Mutating a nanobody against a peptidyl-prolyl isomerase

The target is a peptidyl-prolyl cis-trans isomerase from Chloroflexota, a type of enzyme that speeds rotation about the peptide bond preceding proline.

Target sequence: MHACLSQLKTTPTPTAGSANPPALTGTPVNLSGGLQYYDVRVGCGPAAQSGSNVSLEYTSWLKRRGKKFDSSYDRQGQPLTFQLGQGKVIPGFDQGLDGMKQGGERIIIIPPALGYGAQANGPIPANSVLIFDVVMGSIS

Starting nanobody: QVQLVESGGGLVQAGGSLRLSCAASGFTLSNANIYWYRQAPGKEREWVAAITQLVSDPEYADSVKGRFTISRDNAKNTVYLQMNSLKPEDTAVYYCYVEDEDDYWGQGTQVTVSA

Folding the sequences together gives this model.
């Protein structure tokens, strides 16, 4: 077993997703379409790519007011599992997760064009910029 | 005025099936995040199933995968929980929970699964 994976298994489960978004420190990585991310912690082992099956925890907020609107931690901490790059999630989430390594934590800033667009969508107002905090679990 | 009304609960033998309904009024379910939760006596409320705007496929708690199906009928503004292969462990009050501009809980419907 890779040494990094052993370390990850001893990490306590984070407390349920915070009501407030994390402070953004440092310089983001800029991606196409205005997508940005900040690596809070770079994981180890193979990186996620299109076609990878990922299992992760996340919390999301509206950037404008910092309002939380979703979190896997609010569902008993059961990870979200899906195949990356297949359009199973909003485009900014698919693209922002590319390259993450197991055990990493990344903040992804998703512009409306890669999120929920110009129309209001459930708890999300029109033209919302989104903040996701993602903790990557397994990649296969 | 937003209301959520659950129905379809009852007493059923193990291995049986029930379909729960959650009818919404005062807003449109098609854009909402929609969840089923349940609470057994003496236990904390637990998540069961979800339809969210993040993920195209419905999500299920591991304890119910393959047995329960969440669905939405936009014409009736109603969400369903089809529960198959019921076990005594599924005995609980089932609540629908909806996130839209505000958060709304239904009043719950009792499901009792006898051995």
């Amino acid at each position: 077993m890779h040494a990094c994976l052993s370390q990850l298994k001893t990490t306590p489960t984070p407390t349920a997703g915070s009501a407030n978004p994390p402070a953004l420190t440092g310089t983001p990585v800029n991606l196409s379409g205005g997508l940005q991310y900040y690596d809070v912690r770079v994981g180890c082992g193979p990186a996620a790519q299109s076609g990878s099956n990922v299992s992760l925890e996340y919390t999301s907020w509206l950037k404008r007011r910092g309002k939380k609107f979703d979190s896997s931690y609010d569902r008993q901490g059961q990870p979200l599992t899906f195949q990356l790059g297949q359009g199973k999630v909003i485009p900014g989430f698919d693209q922002g997760l590319d390259g993450m390594k197991q055990g990493g934590e990344r903040i992804i800033i998703i512009p409306p064009a890669l999120g929920y667009g110009a129309q209001a969508n459930g708890p999300i107002p029109a033209n919302s910029v989104l903040i996701f905090d993602v903790v990557m679990g397994s990649i296969s | 005025q937003v209301q959520l009304v659950e129905s379809g609960g009852g007493l059923v033998q193990a291995g049986g099936s029930l379909r729960l309904s959650c009818a919404a009024s005062g807003f449109t379910l098609s854009n909402a995040n929609i969840y089923w939760y349940r609470q057994a006596p003496g236990k904390e409320r637990e998540w069961v199933a979800a339809i969210t705007q993040l993920v195209s496929d419905p999500e299920y708690a591991d304890s119910v995968k393959g047995r329960f199906t969440i669905s939405r009928d936009n014409a009736k503004n109603t969400v369903y929980l089809q529960m198959n292969s019921l076990k005594p462990e599924d005995t609980a009050v089932y609540y629908c929970y909806v996130e839209d501009e505000d958060d709304y809980w239904g009043q719950g419907t009792q499901v009792t699964v006898s051995a």

The site on the target combines hydrophobic residues (Y58, F69, L80, I90, F93, Y116, F132), a charge-rich stretch from R64 to R75, and loops carrying K88 and N121 to P125. All structures and outcomes here are computed, not measured. Numbering runs sequentially along each chain, without an antibody scheme. Every mutation is in the binder, and each candidate is built on and compared with the reference, the best design so far.

What happens with L to G at position 54 and V to I at position 55, both in CDR2?

Prediction: The candidate comes out far behind. In the reference, binder L54 nestles among target Y58, I90, F93 and F132, while binder V55 rests on target L80. The candidate cannot be placed reliably, so its contacts are unknown. Glycine probably leaves the hydrophobic pocket empty, although the effects of the two mutations cannot be separated.

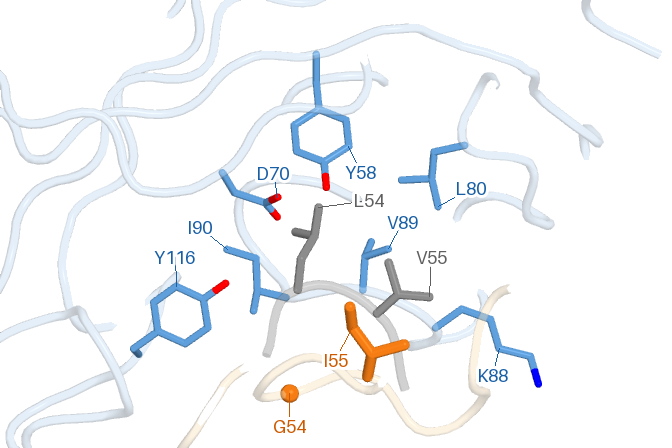
L to G at position 54 and V to I at position 55 are overlaid on the reference pose, old side chains gray and new orange, with target Y58, L80 and I90 in blue. Here and below, any dashes link polar atoms that lie close in one sampled model; the description keeps to bonds found in a majority of the models.

What about N to G at position 31, in CDR1?

Prediction: The mutation is predicted to be neutral, and the reference stays. Binder N31 lies against target N121 and shares a backbone hydrogen bond with target G122, whereas glycine only grazes that loop. These contacts seem to contribute little.

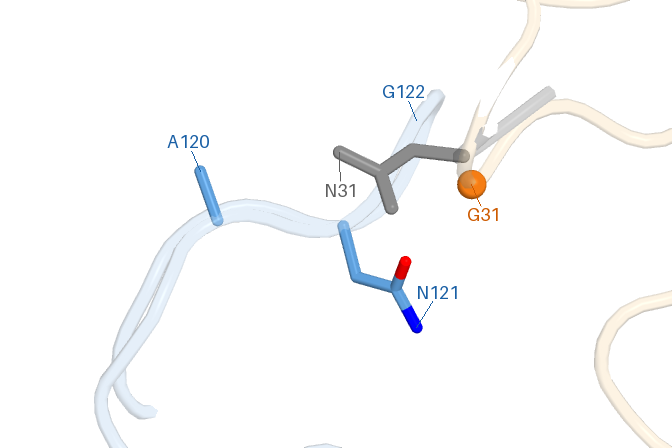
N to G at position 31 is shown beside target N121 and G122.

Suppose N to L at position 31 comes with S to E at position 56, in CDR2?

Prediction: Predicted affinity is lower. Leucine keeps the asparagine's contacts. Binder E56 retains the backbone pairing with target K88 and trades serine's additional hydrogen bond for packing and a salt bridge there, while binder E99 gains contact with target F69. The contacts do not explain the decline.

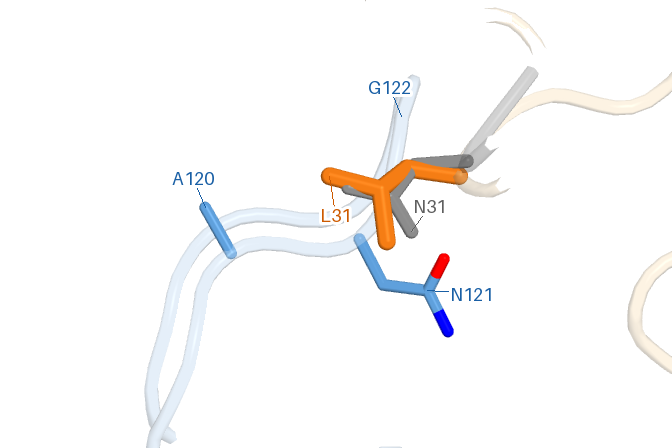
N to L at position 31 appears with target N121 and G122.

How does N to D at position 33, in CDR1, fare?

Prediction: It is strongly disfavored by the calculation. Binder N33 only brushes target F69 and P123, but aspartate puts a negative charge near target D70, so repulsion is a likely cause. Binder Q53 also loses its backbone hydrogen bond to target Y116 and its contact with target N121.

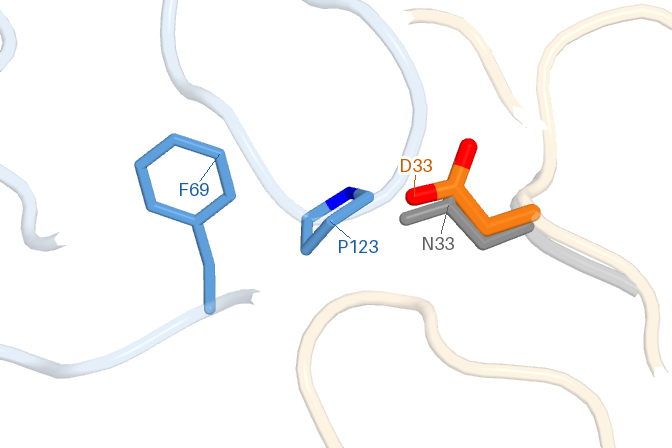
N to D at position 33 is drawn near target F69 and P123.

And N to E at position 33?

Prediction: Predicted affinity is much lower. No dependable pose emerges to compare with the asparagine's light contacts. Since both acids fare badly, the shared charge near target D70 is a likelier culprit than side-chain length.

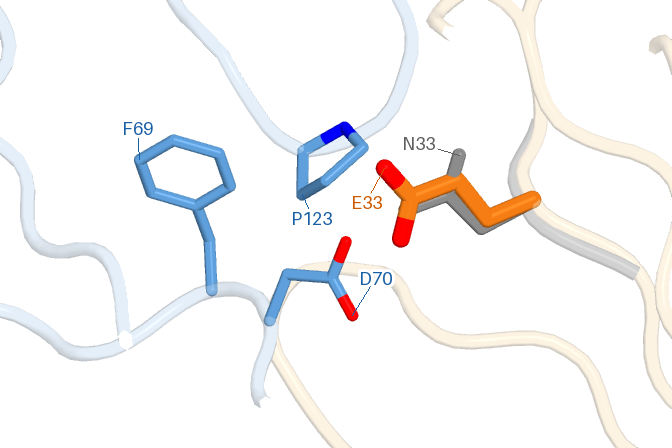
N to E at position 33 is overlaid on the reference pose beside target F69, D70 and P123.

What follows from Y to W at position 35, in CDR1, with D to N at position 100, in CDR3?

Prediction: The candidate comes out about level and is not kept. Binder Y35 leans on target R75, while tryptophan only skims R75 and D70. Position 100 stays in faint contact with target G122 and P123 and now grazes target K67. Binder N31 loses its packing against target N121. The effects may be small, or they may cancel.

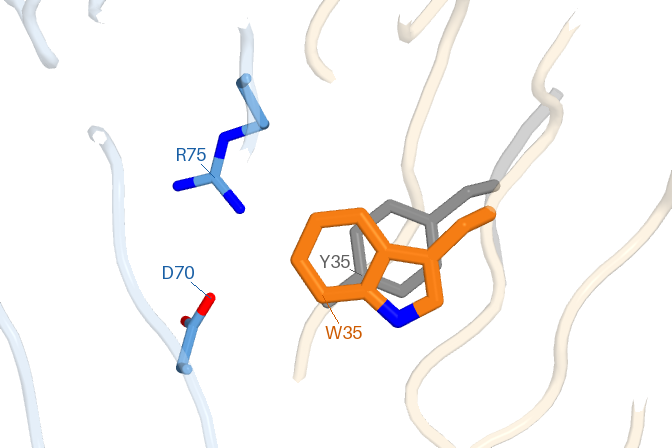
Y to W at position 35 is shown with target D70 and R75.

Within CDR2, what do D to N at position 57 and E to F at position 59 do together?

Prediction: The pair is predicted to be strongly deleterious. In the reference, binder D57 and E59 form salt bridges with target K88 and R75, respectively. Removing both charges plausibly costs that attraction, but the candidate's placement is too uncertain to confirm this.

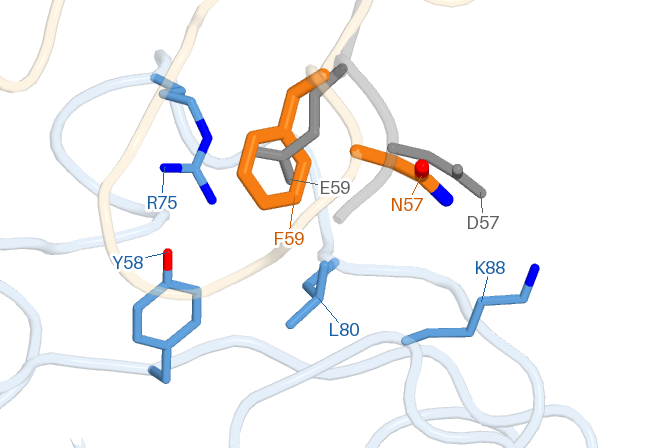
D to N at position 57 and E to F at position 59 appear with target R75, L80 and K88.

What if N to I at position 31 accompanies D to Y at position 57?

Prediction: This candidate comes out behind. Isoleucine keeps the backbone bond to target G122 and shifts its packing there from N121. Tyrosine lies against target K88 and bonds to the backbone of target T81, but the salt bridge is gone. Binder E59 leaves target L80, while binder E99 meets target F69. The lost charge at position 57 may matter, though no candidate isolates it.

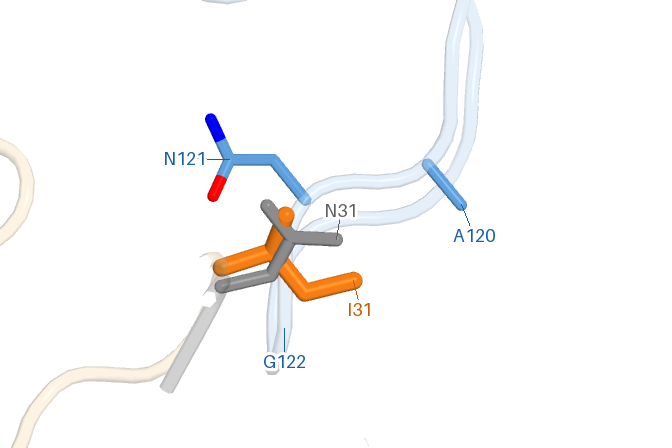
N to I at position 31 is drawn beside target N121 and G122.

What does D to A at position 100 do?

Prediction: The mutation is predicted to be beneficial, and this candidate becomes the reference. Aspartate hardly reaches target G122 and P123, whereas alanine settles against P123. A methyl group probably suits the nonpolar proline ring better than a carboxylate does. The gain comes even though binder Q53 and L54 lose their backbone hydrogen bonds to target Y116.

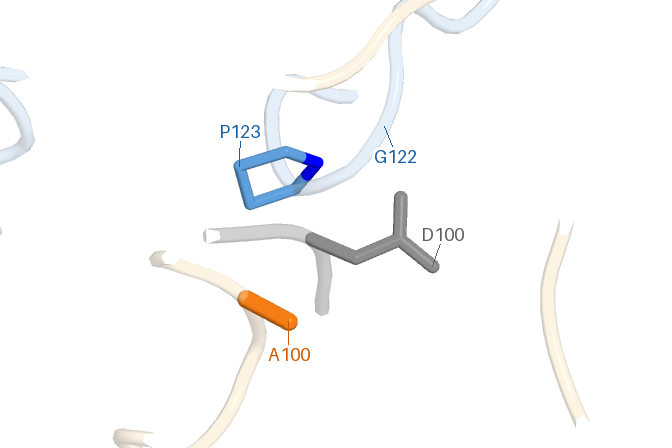
D to A at position 100 is shown next to target G122 and P123.

How about S to R at position 56 together with E to R at position 99, in CDR3?

Prediction: Predicted affinity is higher, and both mutations carry forward. Binder R56 keeps the backbone pairing with target K88 and replaces serine's additional hydrogen bond with packing. Binder R99 still touches target F69, but gives up a salt bridge to target K67 and sits near the like charge of target K68. Elsewhere, binder N33 bonds to the backbone of target F69, and binder L54 regains its bond to target Y116. These gains may outweigh the charge penalty, but neither mutation can be credited alone.

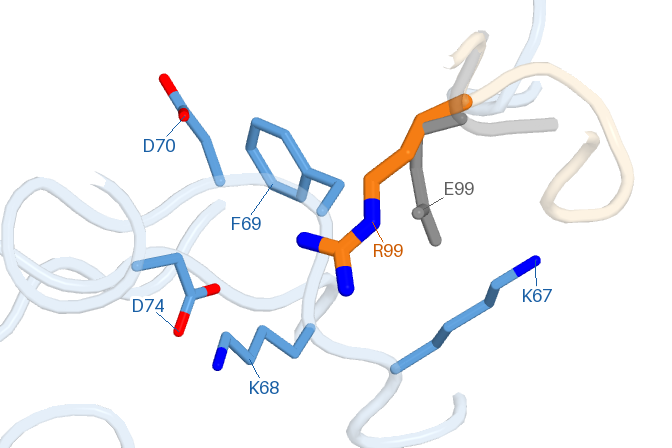
E to R at position 99 appears with target K67, K68 and F69.

What comes of L to I at position 54?

Prediction: Predicted affinity is about the same, so leucine stays. Isoleucine keeps the packing against target F93 and F132 and the backbone bond to I90. It exchanges packing on target Y58 and I90 for F69 and D70, and loses the bond to Y116. The pocket apparently accepts either hydrophobic shape.

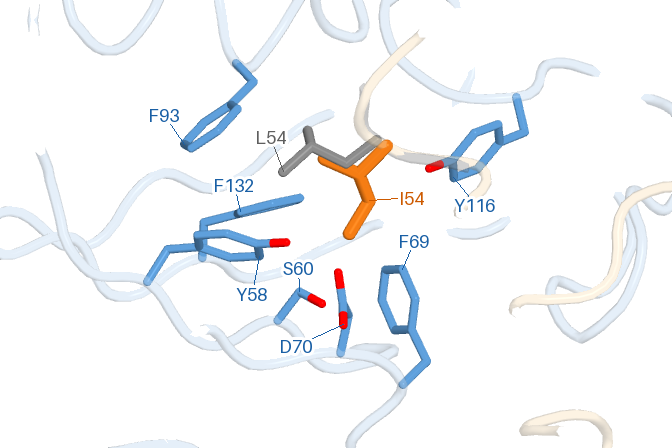
L to I at position 54 is drawn among target Y58, F69, F93 and F132.

Where does R to V at position 99 lead?

Prediction: It is favored by the calculation and joins the reference. Valine preserves the contact with target F69 without placing a positive charge near target K68, which probably relieves repulsion. Binder A32 now meets target P123 and binder E101 makes a backbone hydrogen bond to target R65, although binder L54 loses its bond to target Y116.

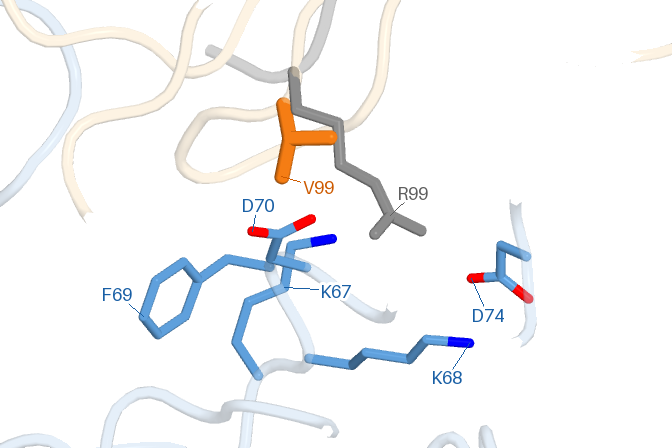
R to V at position 99 is shown beside target K67, K68 and F69.

What is the effect of D to T at position 103, in CDR3?

Prediction: The candidate falls behind. Binder D103 forms a salt bridge with target K67, while threonine finds no lasting partner. Other contacts rearrange: binder V99 and A32 leave target F69 and P123, while binder Y35 and W47 gain packing on target R75 and Q78. The salt bridge may help hold CDR3 in place.

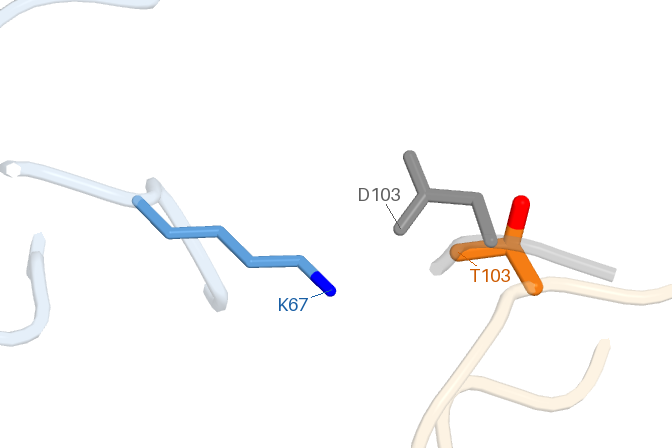
D to T at position 103 appears with target K67.

How does the calculation treat E to P at position 59?

Prediction: The mutation is disfavored. Binder E59 pairs with target R75, and proline makes no persistent contact. Binder V55 gains contact with target V89, but binder E101 loses its bond to target R65. The missing salt bridge would fit both this result and the earlier phenylalanine candidate, though proline may also strain the backbone.

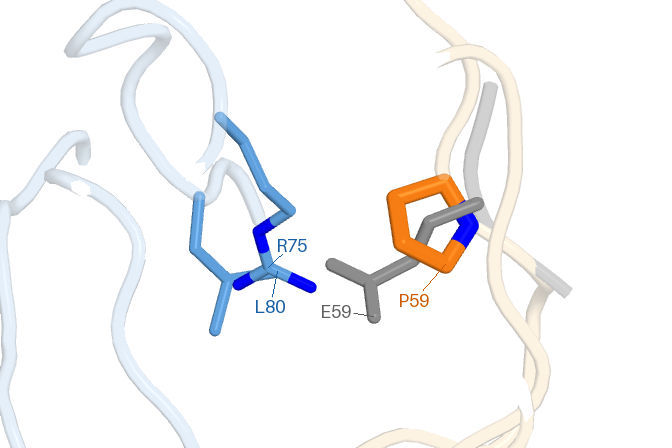
E to P at position 59 is drawn with target R75 and L80.

What happens with L to S at position 54?

Prediction: It is predicted to be deleterious. Serine keeps the backbone bond to target I90, still touches I90 and F132, and hydrogen bonds to target Y116, but loses leucine's contacts with target Y58 and F93. A small polar group seems a poor substitute for hydrophobic bulk here.

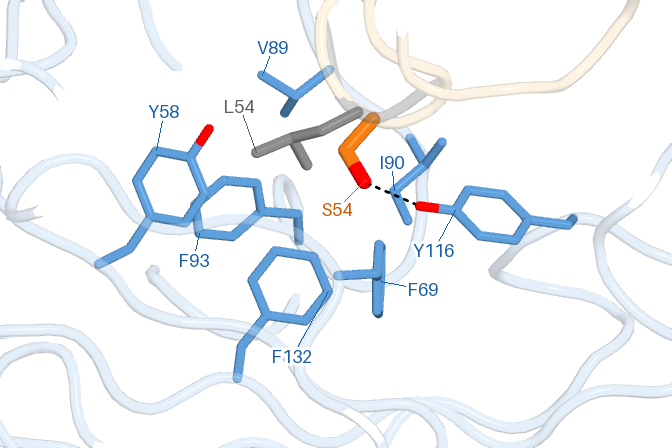
L to S at position 54 is shown among target Y58, I90, F93, Y116 and F132.

The best design overall carries S to R at position 56, E to V at position 99 and D to A at position 100. It comes out far ahead of the start in the prediction, with a confidently modelled interface.

Final sequence: QVQLVESGGGLVQAGGSLRLSCAASGFTLSNANIYWYRQAPGKEREWVAAITQLVRDPEYADSVKGRFTISRDNAKNTVYLQMNSLKPEDTAVYYCYVVAEDDYWGQGTQVTVSA

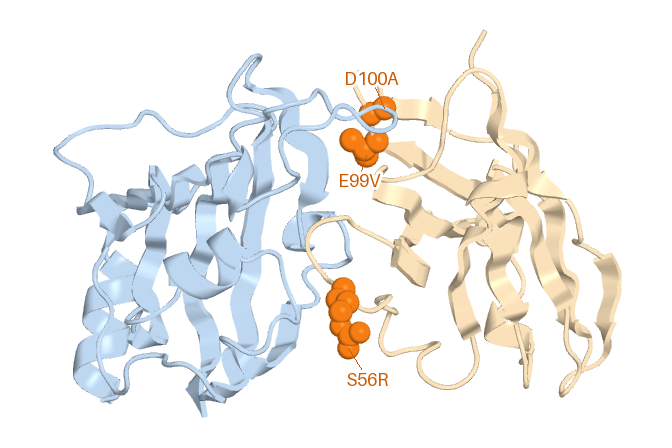
The final complex is shown with the target pale blue, the binder pale orange and the side chains that differ from the start as orange spheres.

What, then, does this target want from a binder? The predictions favor leucine or isoleucine at binder position 54, filling the pocket around target F93 and F132. In CDR3 they favor compact nonpolar residues: valine at 99 against target F69 and alanine at 100 against target P123. They favor acids at binder positions 59 and 103, facing target R75 and K67. Aspartate at 57 and arginine at 56, near target K88, have support only from paired mutations. In the model, binder framework residues W47, Y60 and D62 extend the interface along target R75, Q76 and Q78, though their contribution is untested.

The predictions argue against an acid at binder position 33, close to target D70, against a small or polar residue at 54, and against removing the acids at 59 and 103. At position 99, near target K68, they prefer valine to a positive charge. Charge appears to help or hurt according to its immediate neighbors, so each position needs its own match.